Q: A cysteine sits in a loop between two strands near the start of the target, a leucine-rich repeat protein from Haloactinospora alba. How is a minibinder judged against this site?

The target: MTELTLSNCPRVEEIPAGSLDSLSLSGAGWRDMSPLASQRSLRTLKLEVDNLEDITALARLPHLAELDLSECRSVNGLRPLLDMPSLTHLQVPDESWTFTESGTLTPALTELKARGANVTVLDARDIS

The starting binder: SLDLLLPIPDAKTFPVELKHDISIESVEVNNGKIIKKEIFSPNHWKVTIEPTSKKPVEVRFREN

Co-folded model of the target and the binder:
């Protein structure tokens, strides 16, 4: 098991290939997940990436089971998560992209829960 | 060995923390210097690095 934590690295452009099982990353300036697309051994990923919008590349990670996006505020949509074959635990923030205009969970999150994934919505306003 | 290429960070110092199944023997840094080294166990090291140039910082952990 190899676990790596990187903080305050806003210009990190890639993580070298290797047998990385867990990654916790903050401060990267990535707008998409292509820098991690080759990390096929990842099982756990926690991201605090302010500019992250496009998570499509996460579908290329065949073993990623635990994903924490609770500190990501700019993600454009969660439909790519439906293509992740191993995802069982998901944390997301309480943002406009996690709920429909009527206040229900988006179709992507509803489908993930129906498949048996443990979906947690972390609500900073509820912590008030 | 585990070789990390960390392109130019904006931060003046930054931590790199590694937990590894195999005991870690050493760490080498190019284009930066280690200003703090914390060895929690043979398998769990944390180094704080200060970049010394405009080049990407290279960090290499070598295992036993």
């Amino acid at each position: 098991m190899t676990e790596l934590t990187l903080s305050n690295c806003p210009r990190v452009e890639e993580i070298p290939a290797g047998s990385l099982d867990s990654l916790s990353l903050s401060g990267a300036g990535w707008r998409d997940m292509s820098p991690l697309a080759s990390q096929r051994s990842l099982r756990t990923l926690k991201l605090e990436v302010d500019n992250l919008e496009d998570i499509t590349a996460l579908a290329r990670l065949p073993h990623l089971a635990e994903l924490d996006l609770s500190e990501c505020r700019s993600v454009n949509g969660l439909r790519p998560l439906l293509d992740m074959p191993s995802l069982t635990h998901l944390q997301v923030p309480d943002e406009s992209w996690t709920f429909t205009e009527s206040g229900t969970l988006t179709p992507a999150l509803t489908e993930l829960k129906a498949r048996g994934a443990n979906v947690t919505v972390l609500d900073a306003r509820d912590i008030s | 060995s585990l070789d990390l290429l960390l392109p130019i960070p904006d931060a003046k110092t930054f931590p790199v923390e590694l937990k590894h199944d195999i005991s870690i023997e050493s760490v080498e840094v190019n284009n930066g210097k280690i200003i703090k080294k914390e060895i929690f166990s043979p398998n769990h090291w944390k180094v704080t690095i200060e970049p010394t140039s405009k080049k990407p910082v290279e960090v290499r952990f070598r295992e036993n």

A: Structures and effects on binding alike are computed predictions, not measurements. Each variant is compared with the parent, the best design so far. Residues belong to the binder unless marked as the target's.

Q: Pro7, in the first strand, has no reliable contacts, since the starting binder has no settled pose. Tell me plainly whether Pro7Lys helps or harms binding.

A: It is predicted to help, and is kept. Lys7 makes backbone hydrogen bonds with target Glu13 and Glu14 and a salt bridge with the latter. Proline lacks a backbone NH, so replacing it probably permits strand pairing.

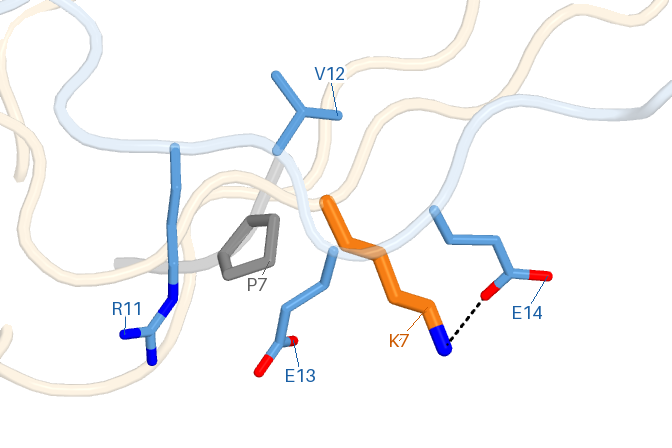
Pro7Lys beside target Arg11 to Glu14, with the old side chain gray, the new orange and target residues blue. Only one of the repeated predictions is pictured each time, with dashes for its possible hydrogen bonds; the text counts only contacts that most of the models share.

Q: Pro15, in the second strand, rests on target Ser7. Will the target be bound less tightly after Pro15Thr?

A: No, far more tightly in the prediction, so this becomes the parent. Thr15 pairs backbones with target Ser7, probably through its restored NH, and Thr13's backbone bonds to target Asn8.

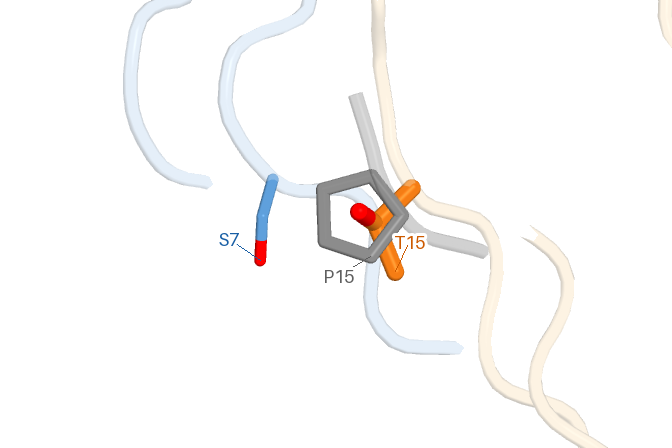
Pro15Thr beside target Ser7.

Q: Consider Val16Leu, where valine contacts target Leu6. Does it raise, lower or preserve binding?

A: It lowers predicted binding, so valine stays. Leucine reaches target Leu4 as well as Leu6, but may crowd the paired strands.

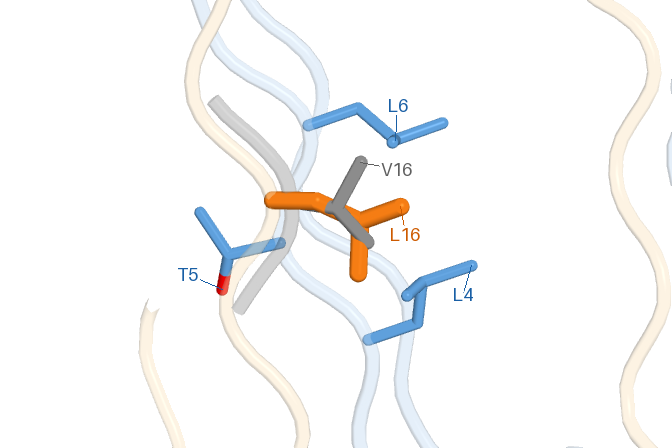
Val16Leu beside target Leu4, Thr5 and Leu6.

Q: Pro9 lies against target Arg11 and Glu13. Does Pro9Lys help or harm?

A: It helps, as modelled, and carries forward. Lys9 keeps both contacts and pairs backbones with target Arg11. That apparently outweighs the neighboring positive charges and the loss of Thr13's bond.

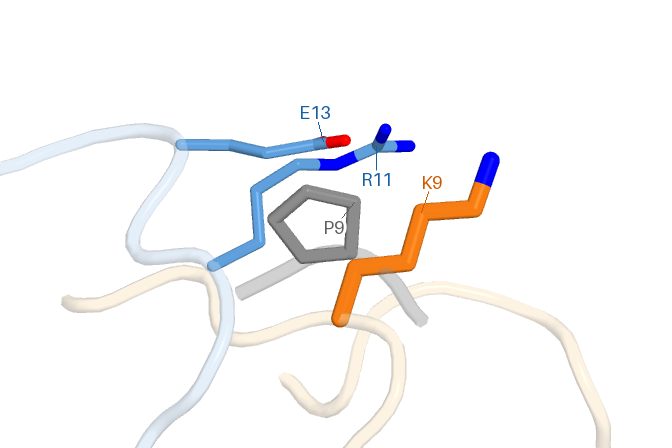
Pro9Lys beside target Arg11 and Glu13.

Q: Ile8 contacts target Cys9, and Leu18 grazes target Thr2 to Leu4. Is binding weaker after Ile8Met with Leu18Asp?

A: Yes, it is predicted to be far weaker, and both are dropped. No reliable pose remains. Losing isoleucine's shape or putting a charge near target Leu4 could be responsible.

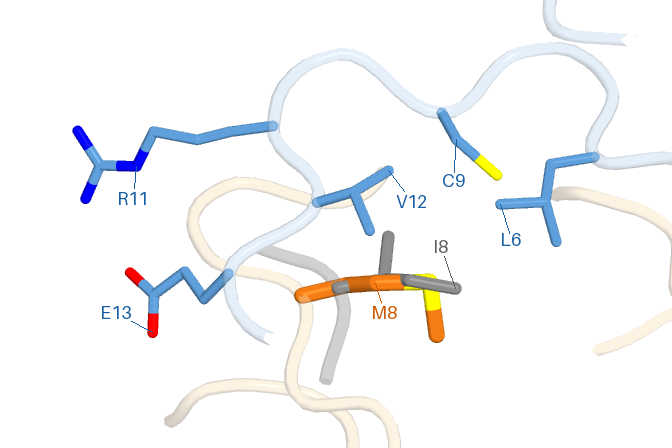
Ile8Met, overlaid on the parent's pose, near target Leu6, Cys9 and Val12.

Q: Lys9 touches target Arg11 and Glu13. Does Lys9Arg raise, lower or preserve binding?

A: It preserves predicted binding, and lysine stays. Arginine holds the backbone bond and adds a salt bridge to target Glu13, without evident benefit.

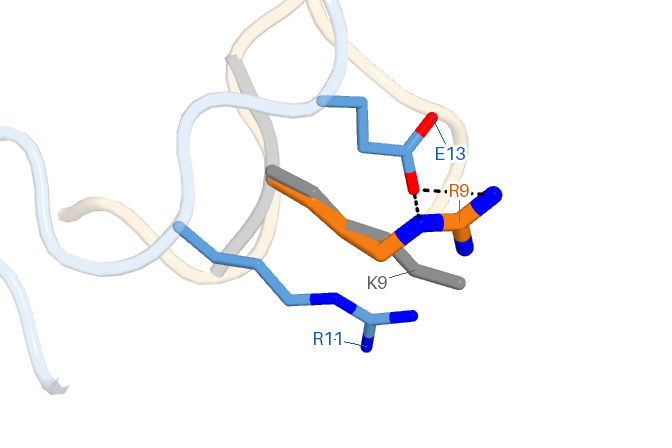
Lys9Arg beside target Arg11 and Glu13.

Q: Leu6 contacts target Leu4 and Ile15, Ile8 meets target Cys9, and Thr15 bonds to target Ser7. Do Leu6Lys, Ile8Trp and Thr15Arg together help or harm?

A: They greatly harm predicted binding and are discarded. Lys6 shifts to target Leu6, Trp8 adds target Val12, and Arg15 keeps the backbone bond but loses threonine's additional hydrogen bond. Lost hydrophobic packing may matter, though no change is isolated.

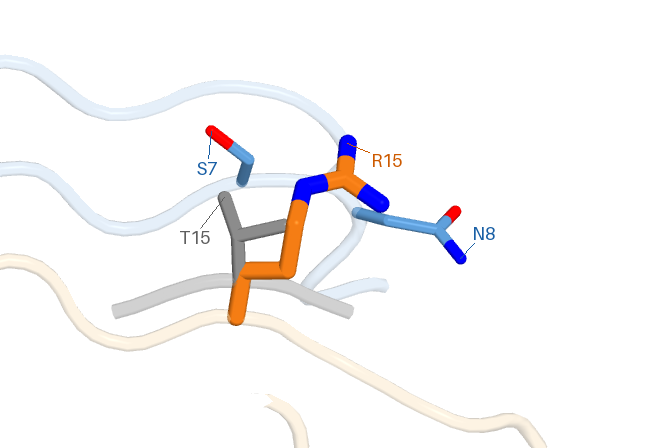
Thr15Arg beside target Ser7 and Asn8.

Q: Val16 still rests on target Leu6. With Lys9 in the parent, does Val16Leu loosen binding?

A: Yes, sharply in the prediction, so valine remains. Leucine touches the same residue and Thr13's bond returns, so the contacts don't explain the drop.

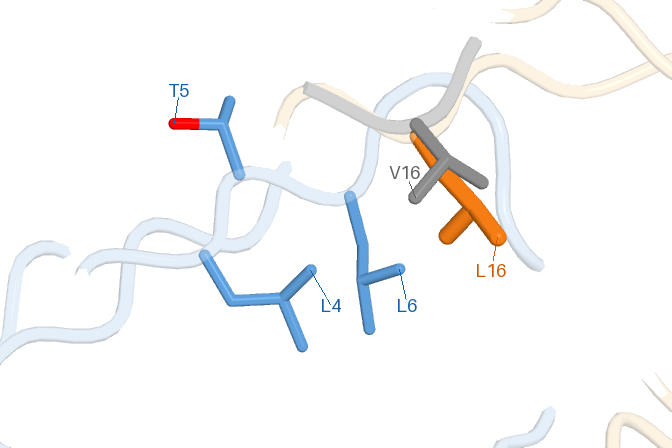
Val16Leu beside target Leu4, Thr5 and Leu6.

Q: Consider Phe14Glu, where the ring covers target Asn8 and Cys9. Does binding rise, fall or hold?

A: Predicted binding falls steeply, and phenylalanine stays. The binder has no dependable placement, probably because a carboxylate cannot replace the ring's packing against this loop.

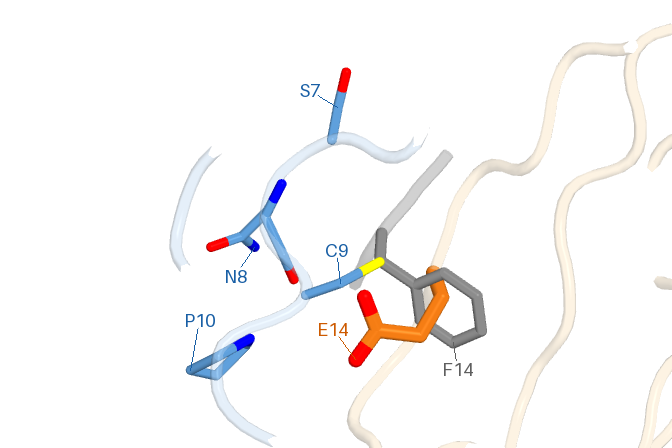
Phe14Glu beside target Ser7 to Pro10.

Q: Leu5 brushes target Glu14, Ile15 and Pro16. Does Leu5Ile help or harm?

A: Neither, really, by prediction, and the parent stands. Isoleucine makes the same light contacts, suggesting a loose fit here.

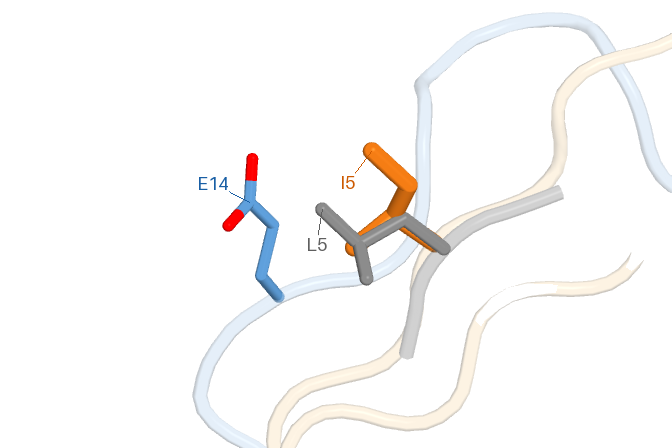
Leu5Ile beside target Glu14.

Q: Loop residue Ala11 touches target Pro10, Phe14 covers target Asn8 and Cys9, and Thr15 bonds to target Ser7. Will Ala11Glu, Phe14His and Thr15Ala weaken binding?

A: Yes, a large loss is predicted, and none is kept. His14 retains the ring's contacts, but Glu11 has no stable partner, Ala15 keeps only the backbone bond, and Asp10 loses its salt bridge to target Arg11. Any of these losses could contribute.

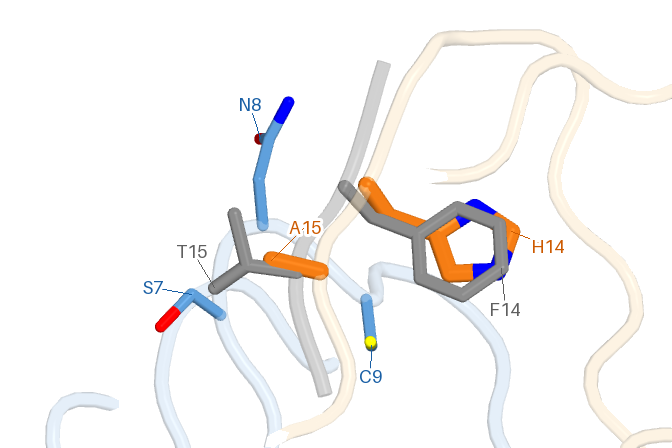
Thr15Ala and Phe14His beside target Ser7, Asn8 and Cys9.

Q: Leu6 sits on target Leu4 and Ile15, while His20 hydrogen-bonds to target Thr2. Do Leu6Met and His20Arg raise, lower or preserve binding?

A: They raise predicted binding and both carry forward. Met6 contacts target Leu4 and Pro16, while Arg20 bonds to target Thr2 and the backbone of target Met1. Either longer side chain may supply useful reach.

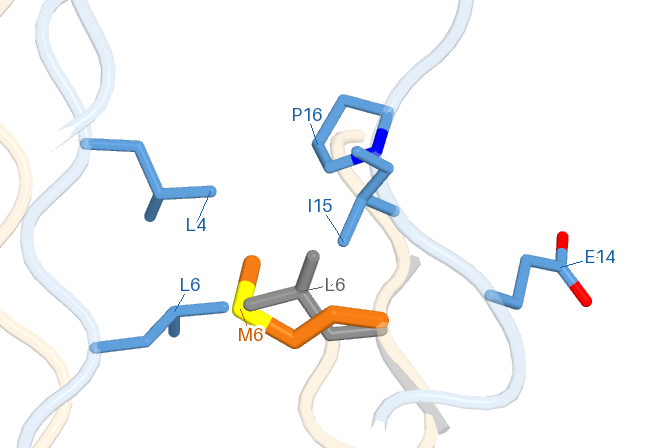
Leu6Met near target Leu4, Ile15 and Pro16.

Q: Val16 meets target Leu6, and Arg20 holds target Met1 and Thr2. Is the target bound less tightly after Val16Trp and Arg20Tyr?

A: Yes, far less tightly as computed, so the parent stays. No convincing pose survives. Crowding at position 16 would fit the leucine results, but losing arginine may also count.

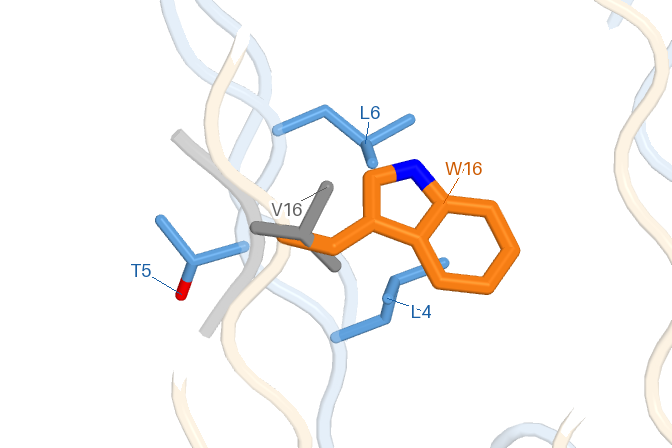
Val16Trp beside target Leu4, Thr5 and Leu6.

Q: Ile8 touches target Cys9, Leu18 skims target Thr2 to Leu4, and Lys19 pairs backbones with target Glu3. Do Ile8Leu, Leu18Glu and Lys19Tyr help or harm?

A: They severely harm predicted binding and are dropped. The pose becomes uncertain. Adding an acid and removing a base near target Glu3 may cause repulsion, though the change at position 8 could also be responsible.

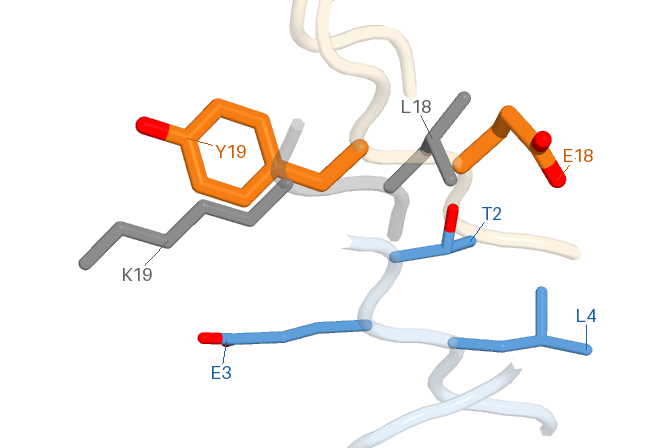
Lys19Tyr and Leu18Glu beside target Thr2, Glu3 and Leu4.

Q: Consider Ser23Lys, at a loop position without lasting target contact. Does binding rise, fall or hold?

A: It holds in the prediction, and serine stays. Lysine finds no partner either.

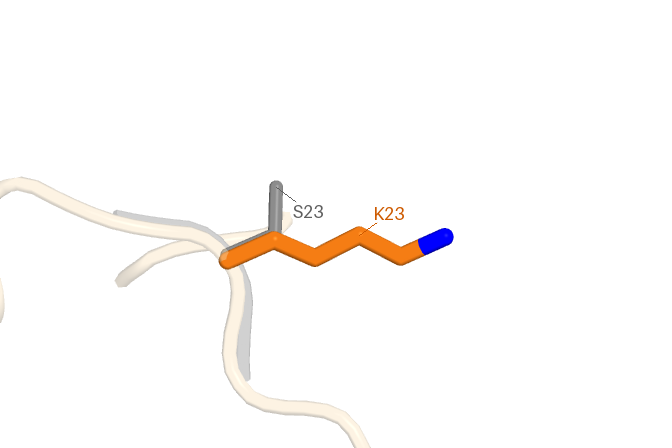
Ser23Lys, with no target residue close enough to draw.

Q: Ser41, in the fourth strand, also lacks a target partner. Does Ser41Thr help or harm?

A: Neither, as modelled, so it is not adopted. Threonine likewise sits away from the interface.

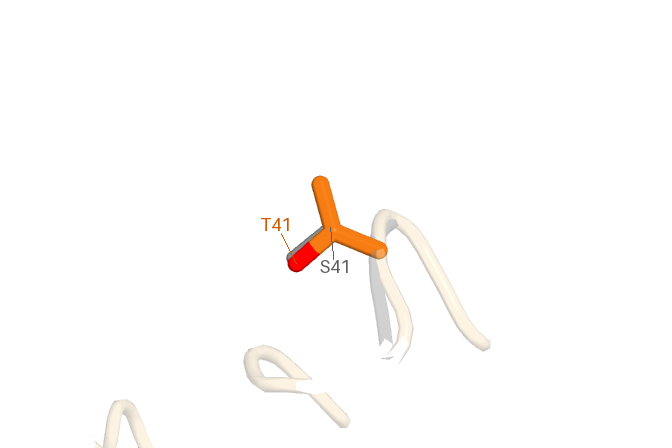
Ser41Thr, with no target residue close enough to draw.

Q: Leu5 now rests on target Glu14, while Leu2 and Ile22 have no stable contacts. Will Leu2Phe, Leu5Pro and Ile22Gly loosen binding?

A: No, tighter binding is predicted, and all are kept. Phe2 reaches target Thr2, Pro5 meets target Pro16, and Gly22 stays free. Leu4 moves onto target Leu20 and Lys9 forms a salt bridge with target Glu13, although Lys7 loses one backbone bond. The gain may come from the first strand resettling.

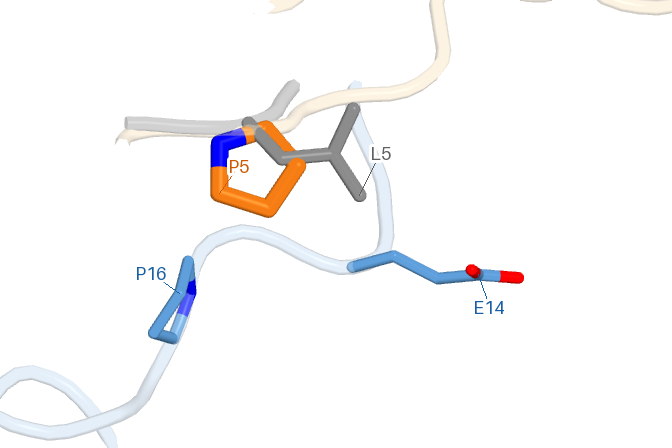
Leu5Pro beside target Glu14 and Pro16.

Q: Met6 now contacts target Leu4 and Ile15, Ile8 meets target Cys9, and Asp10 bridges to target Arg11. Do Met6Leu, Ile8Thr and Asp10Gly raise, lower or preserve binding?

A: They lower predicted binding greatly and are discarded. Leu6 keeps methionine's partners, but Thr8 and Gly10 only graze the target, and Ala11 leaves target Pro10. Lost packing and the missing salt bridge are plausible causes.

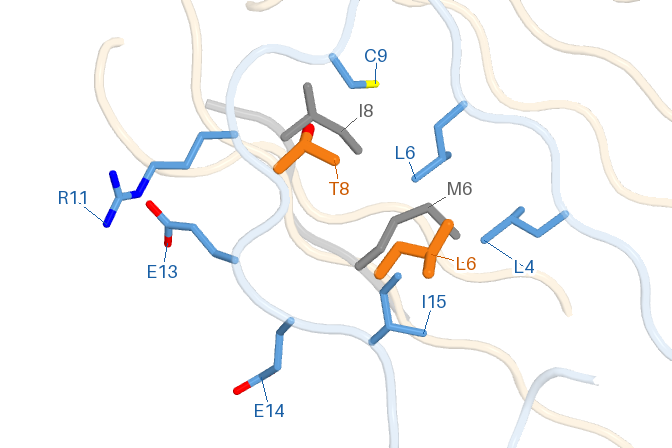
Met6Leu and Ile8Thr near target Leu4, Cys9 and Ile15.

Q: Which design is best overall?

A: The one carrying Leu2Phe, Leu5Pro, Leu6Met, Pro7Lys, Pro9Lys, Pro15Thr, His20Arg and Ile22Gly. It has a confidently modelled interface and is predicted to bind far better than the start.

Its sequence: SFDLPMKIKDAKTFTVELKRDGSIESVEVNNGKIIKKEIFSPNHWKVTIEPTSKKPVEVRFREN

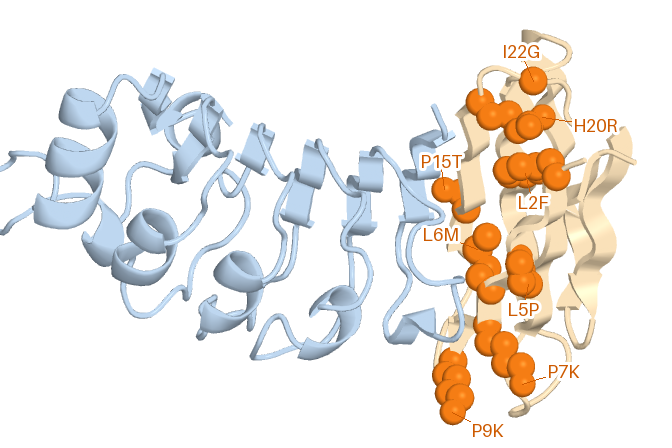
The final complex, target pale blue and binder pale orange, with side chains that differ from the start as orange spheres.

Q: What does this target want from a binder?

A: The predictions favor backbone pairing above all: binder positions 7 and 9 with target Glu13 and Arg11, and positions 15, 17, 19 and 21 with target Ser7, Thr5, Glu3 and Met1. They disfavor proline at 7, 9 and 15, though it is accommodated at 5.

Among polar side chains, they favor lysine at 7 and lysine or arginine at 9 beside the target's glutamates, aspartate at 10 facing target Arg11, and threonine at 15. Nonpolar packing comes from Met6, Ile8, Ala11, Phe14 and a compact Val16, while positions 23 and 41 seem to matter little.

The clearest things to avoid are glutamate at 14 and extra bulk at 16. Replacing Ile8, removing Asp10 or placing an acid at 18 also looks unfavorable, but those changes appear only alongside others.